# Side-chain variants of a minibinder against a YbaK domain protein

The binder covers a surface of loops, short stretches of strand and flanking helices, where charged side chains surround a nonpolar patch and exposed backbone offers hydrogen bonds. This surface belongs to a YbaK/aminoacyl-tRNA synthetase-associated domain-containing protein from Bacillota.

Target sequence: MEELRILLNNSAVDFEILPNEKPILSVNDALGVYEICETAPTIIIKSEKGYFALLLSGDRDRIDFKQIKKILQCKNVRMASAEEVSEASGFEAGSVPLVGHHLPCVLDQHLLNYPYVYGGVGDANFTLKINPRDLIKVNDIVAEID

Starting binder, 73 residues: MSEYERRVREEAERIVKEKYGHLSDKAREIIVKTLMLYAKPSPEFEGMTSEEIVNKLLEEAKDEVEDFEKEDQ

All structures and outcomes here come from prediction, not from measurement. Each round applies one or more swaps to the baseline, the best binder so far.

## The binder's loop and second helix

Round 1 makes Lys40→Met in the binder's loop, where lysine hydrogen-bonds to the backbone of target Gly58 and Arg60. The swap is expected to lower affinity. The variant cannot be placed reliably, perhaps because a methionine side chain cannot donate those bonds.

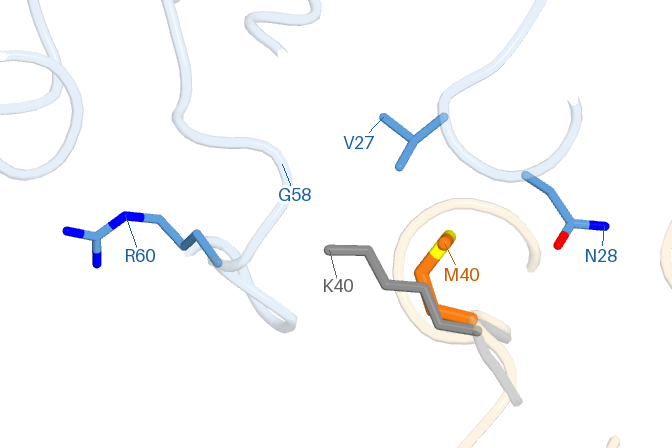
Lys40→Met, with the old side chain gray, the new one orange, and target Val27, Asn28, Gly58 and Arg60 blue. Each close-up shows one of several predicted models, with close polar atoms joined by dashes; only those that persist from model to model count as bonds in the text.

Round 2 makes Lys33→Gln in helix 2, where lysine lies against target Met79 and Ser81 and bonds to the Ala80 backbone. Predicted binding parallels the baseline, which is kept. Glutamine only grazes this stretch, suggesting that the lysine's contacts bring little net benefit.

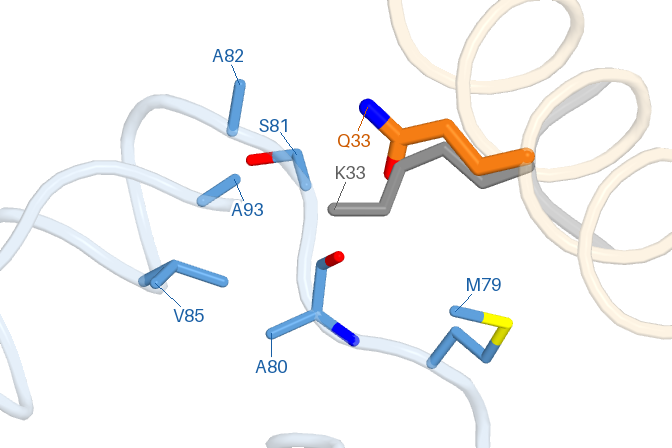
Lys33→Gln beside target Met79, Ala80, Ser81 and Ala82.

Round 3, Lys33→Leu + Tyr38→Trp, replaces the same lysine and a tyrosine that meets target Arg62 and bonds to the Ile63 backbone. Predicted affinity improves greatly, and both swaps enter the baseline. Leu33 rests on Met79 and Ser81, Trp38 rests on Arg62, and both backbone bonds disappear. Nonpolar packing may more than repay them, although this round cannot divide the credit.

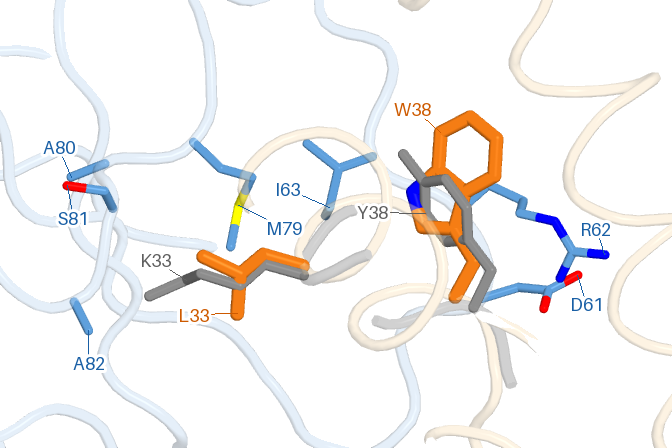
Lys33→Leu + Tyr38→Trp with target Arg62, Ile63, Met79 and Ser81.

Round 4 makes Ile30→Trp + Thr34→Trp in helix 2, where isoleucine contacts target Arg78 and threonine skims Phe65 and Met79. Carrying both, the binder is severely impaired in modelled binding. Trp30 still meets Arg78, while Trp34 reaches target Ile63, Asp64, Phe65 and Met79. The added contacts do not explain the decline, though crowding is possible.

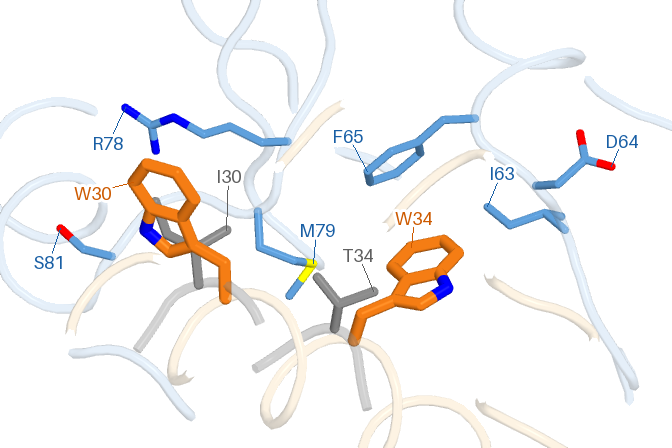
Ile30→Trp + Thr34→Trp with target Ile63, Phe65, Arg78 and Met79.

Round 5 changes that neighbour of target Arg78 alone, with Ile30→Met. The swap is predicted to disfavor binding strongly. No dependable pose emerges, so the site may need isoleucine's compact, branched shape as well as its hydrophobicity.

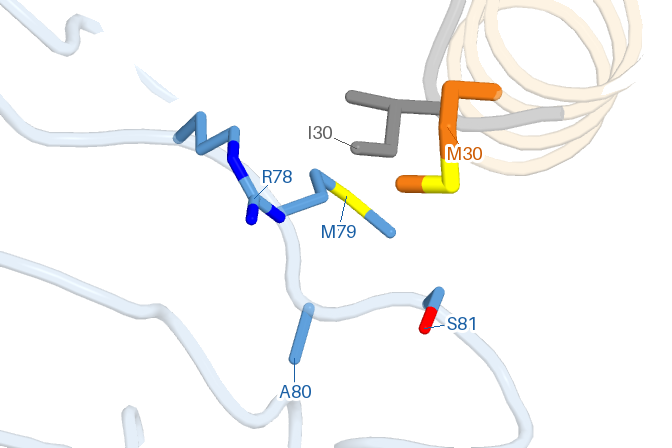
Ile30→Met near target Arg78, Met79, Ala80 and Ser81.

## Around target Asp61 and Arg62

Round 6 makes Glu44→Arg in the binder's loop, where glutamate pairs with target Arg62 but sits near the like-charged Asp61. The computed effect on binding is favorable, and the swap is carried forward. Arg44 forms a salt bridge with Asp61, plausibly turning repulsion into attraction. Binder Trp38 also spreads onto target Arg60, Asp61 and Ile63, although Lys40 loses its bond to target Gly58.

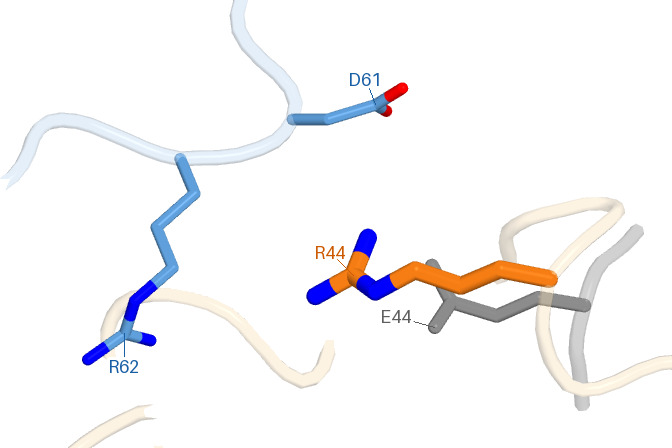
Glu44→Arg with target Asp61 and Arg62.

Round 7 applies Trp38→Tyr to the ring now spanning target Arg60 through Ile63. This reversion is expected to lower affinity. Tyrosine recovers the Ile63 backbone bond but lies only against Arg62, suggesting that broad coverage is worth more here than that hydrogen bond.

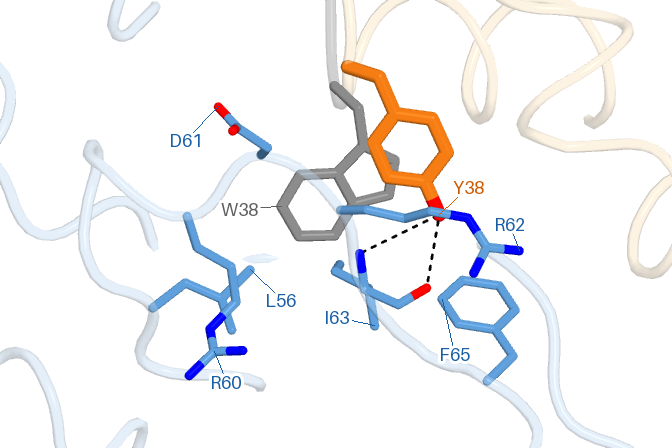
Trp38→Tyr beside target Arg60, Asp61, Arg62 and Ile63.

## Contacts across the helices

Round 8 makes Glu5→Trp + Ile30→Glu. The helix 1 glutamate bonds to target Ser26 and touches Asn28 near Asp29, while the isoleucine lies against target Arg78 and Ser81. Predicted binding falls far below the baseline, and the variant's placement is uncertain. Losing isoleucine may contribute, as in round 5, but the swaps are not separated.

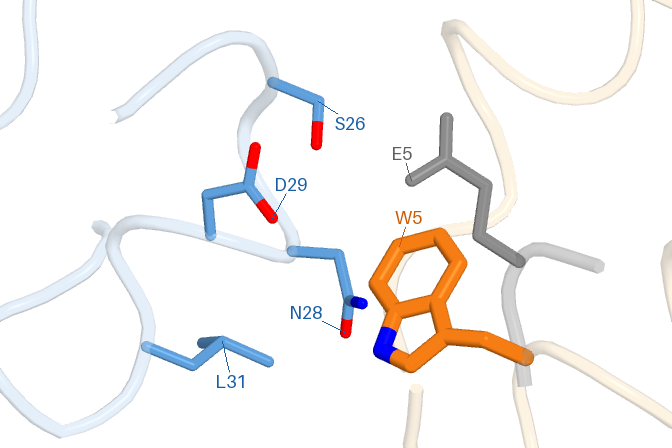
Glu5→Trp near target Ser26, Asn28 and Asp29.

Round 9 makes Glu29→Leu + Phe68→Glu. The helix 2 glutamate meets target Ser81 and bonds to the Ala82 backbone, while the helix 3 phenylalanine leans on target Arg78. Predicted affinity declines sharply. There is no trustworthy pose to interpret, though leucine's lack of a hydrogen-bonding side chain is one possible cause.

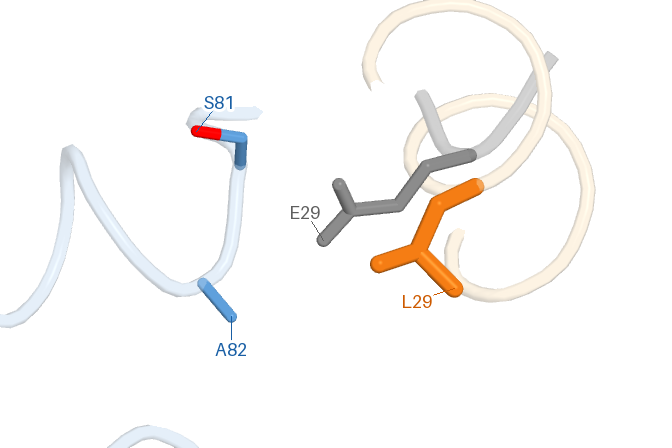
Glu29→Leu near target Ser81 and Ala82, with the variant laid onto the earlier pose.

Round 10, Glu5→Asp + Glu64→Phe, changes the partner of target Ser26 and a helix 3 glutamate that pairs with target Arg62 and bonds to the Phe65 backbone. The binder is impaired in modelled binding. Asp5 bonds to Ser26 and Asn28, while Phe64 touches Phe65 and Arg78. The lost polar links at position 64, and narrower coverage by binder Trp38, may outweigh these gains.

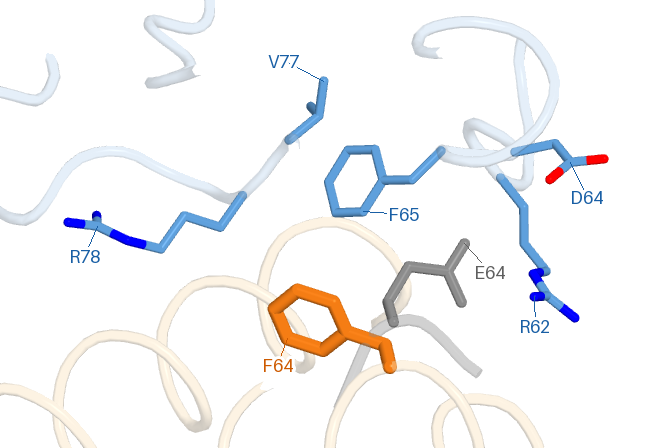
Glu64→Phe among target Arg62, Asp64, Phe65 and Arg78.

Round 11 makes Glu60→Asp + Phe68→Pro in helix 3, replacing a salt-bridge partner of target Arg62 and the ring against Arg78. The pair is predicted to disfavor binding strongly. Neither new residue holds a lasting contact, the binder shifts, and its Asp67 parts from target Lys69. Proline may distort the helix, though its effect is not isolated.

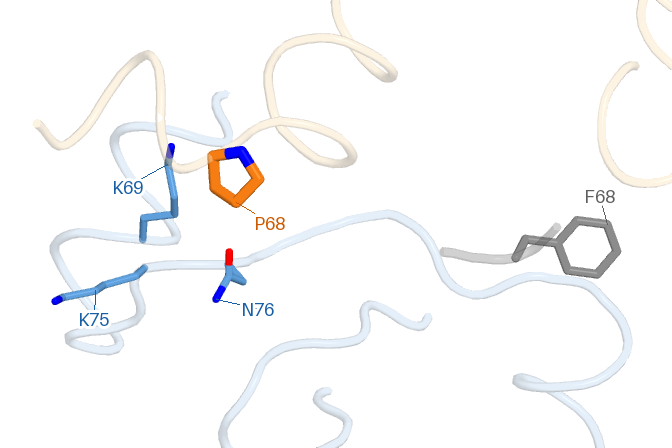
Phe68→Pro near target Lys69, Lys75 and Asn76, with the old binder laid onto the new pose.

## The binder's loop and third helix

Round 12 makes Lys40→Glu, replacing the lysine bonded to the target Arg60 backbone. The computed effect on binding is highly detrimental. Glu40 touches target Val27 instead, and binder Trp38 loses Arg60. Like methionine, glutamate cannot donate the bond, and its negative charge probably suits backbone carbonyls even less.

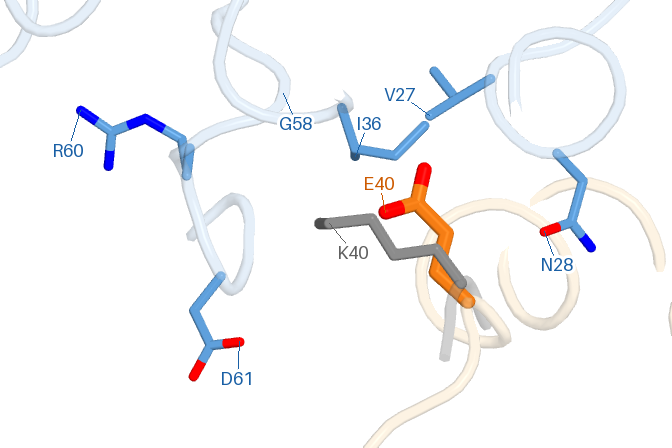
Lys40→Glu with target Val27, Gly58, Arg60 and Asp61.

Round 13 makes Ala61→Trp in helix 3, where alanine just brushes target Arg62. The swap is expected to lower affinity. Trp61 reaches target Phe65, but binder Glu64 loses its polar links to Arg62 and Phe65, and Leu33 leaves target Met79. The bulky ring seems to displace more useful contacts.

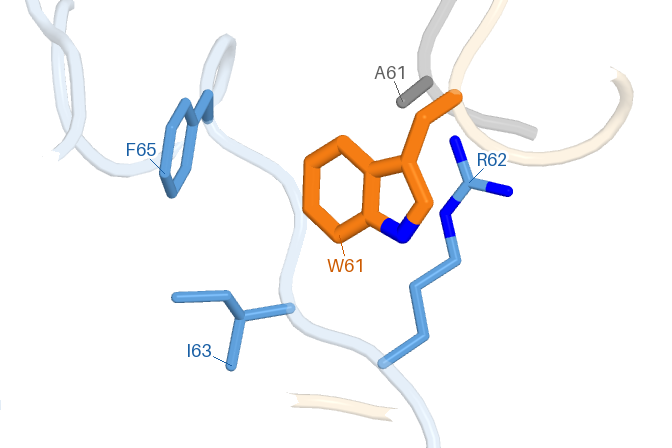
Ala61→Trp beside target Arg62, Ile63 and Phe65.

Round 14, Lys40→Met + Glu60→Tyr, replaces the partners of the target Arg60 backbone and Arg62 side chain. Predicted binding underperforms the baseline. Met40 settles against target Val27, Asn28 and Ile36, while Tyr60 scarcely reaches Arg62, which also loses its bridge to binder Glu64. The new packing apparently cannot replace the polar contacts.

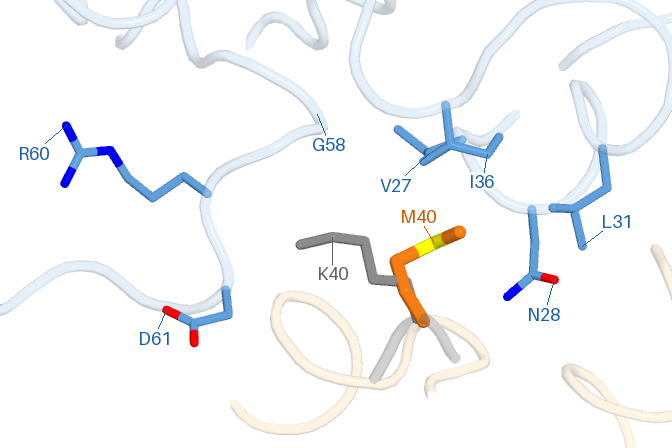
Lys40→Met with target Val27, Asn28, Ile36 and Arg60.

Round 15 changes that partner of target Arg62 alone, with Glu60→Trp. Predicted affinity declines. Trp60 keeps the backbone hydrogen bond and the packing against Arg62 but cannot form a salt bridge, which suggests that the charge helps. Binder Trp38 also loses target Arg60.

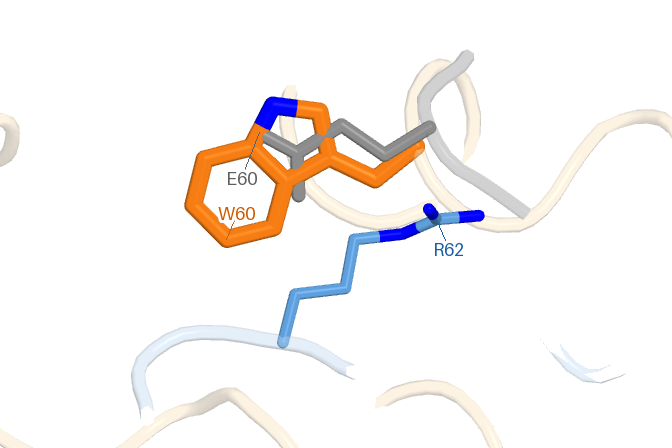
Glu60→Trp beside target Arg62.

Round 16 applies Phe68→Val to the ring resting on target Arg78. The binder is improved in modelled binding, and the swap is kept. Valine hardly meets Arg78, but binder Glu71 now lies against that arginine, and binder Ser42 bonds to target Asp61. A smaller side chain may let its neighbours settle, without glutamate's charge or proline's backbone strain.

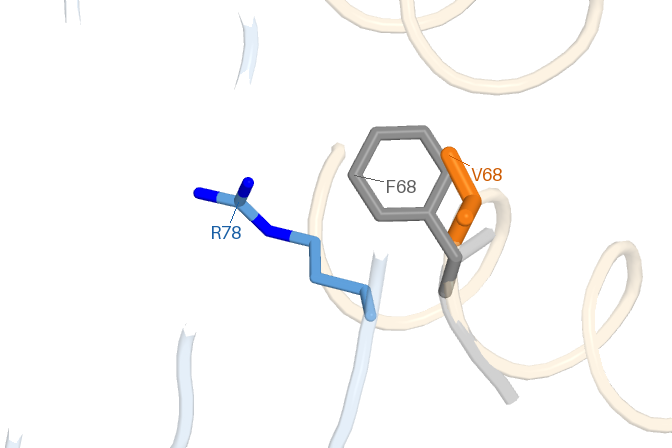
Phe68→Val beside target Arg78.

## The interface as a whole

The best design carries Lys33→Leu + Tyr38→Trp + Glu44→Arg + Phe68→Val. Its interface is modelled with confidence, and its predicted binding is far better than that of the starting binder.

Final sequence: MSEYERRVREEAERIVKEKYGHLSDKAREIIVLTLMLWAKPSPRFEGMTSEEIVNKLLEEAKDEVEDVEKEDQ

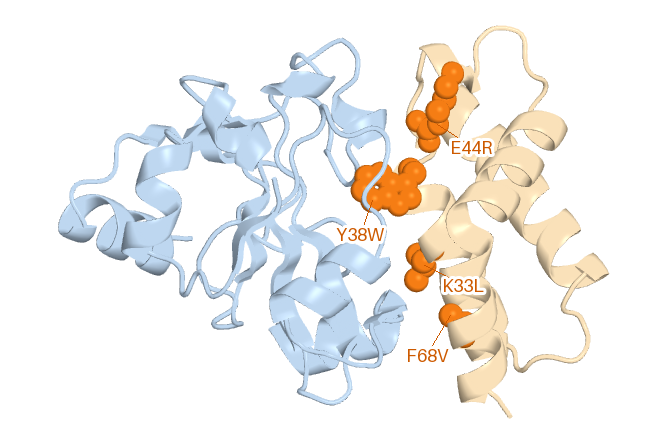
The final complex, with the target pale blue, the binder pale orange and side chains that differ from the start as orange spheres.

Along the target loop from Arg60 to Ile63, the predictions favor a broad aromatic ring at binder position 38, a lysine at 40 to bond with the backbone, and an arginine at 44 facing Asp61. They also favor glutamates at 60 and 64 near Arg62. Along target Arg78 to Ser81, they favor branched isoleucine at 30 and a modest nonpolar residue at 68. The best design also has leucine at 33 and a hydrogen-bonding glutamate at 29, though the evidence for each comes from paired swaps.

The predictions disfavor replacing binder Ile30 or Lys40, removing the acids around target Arg62, and adding bulk at binder position 61. Paired swaps also caution against tryptophan at 34 and proline in helix 3. On this surface, matched shape and charge are predicted to serve better than added contact alone.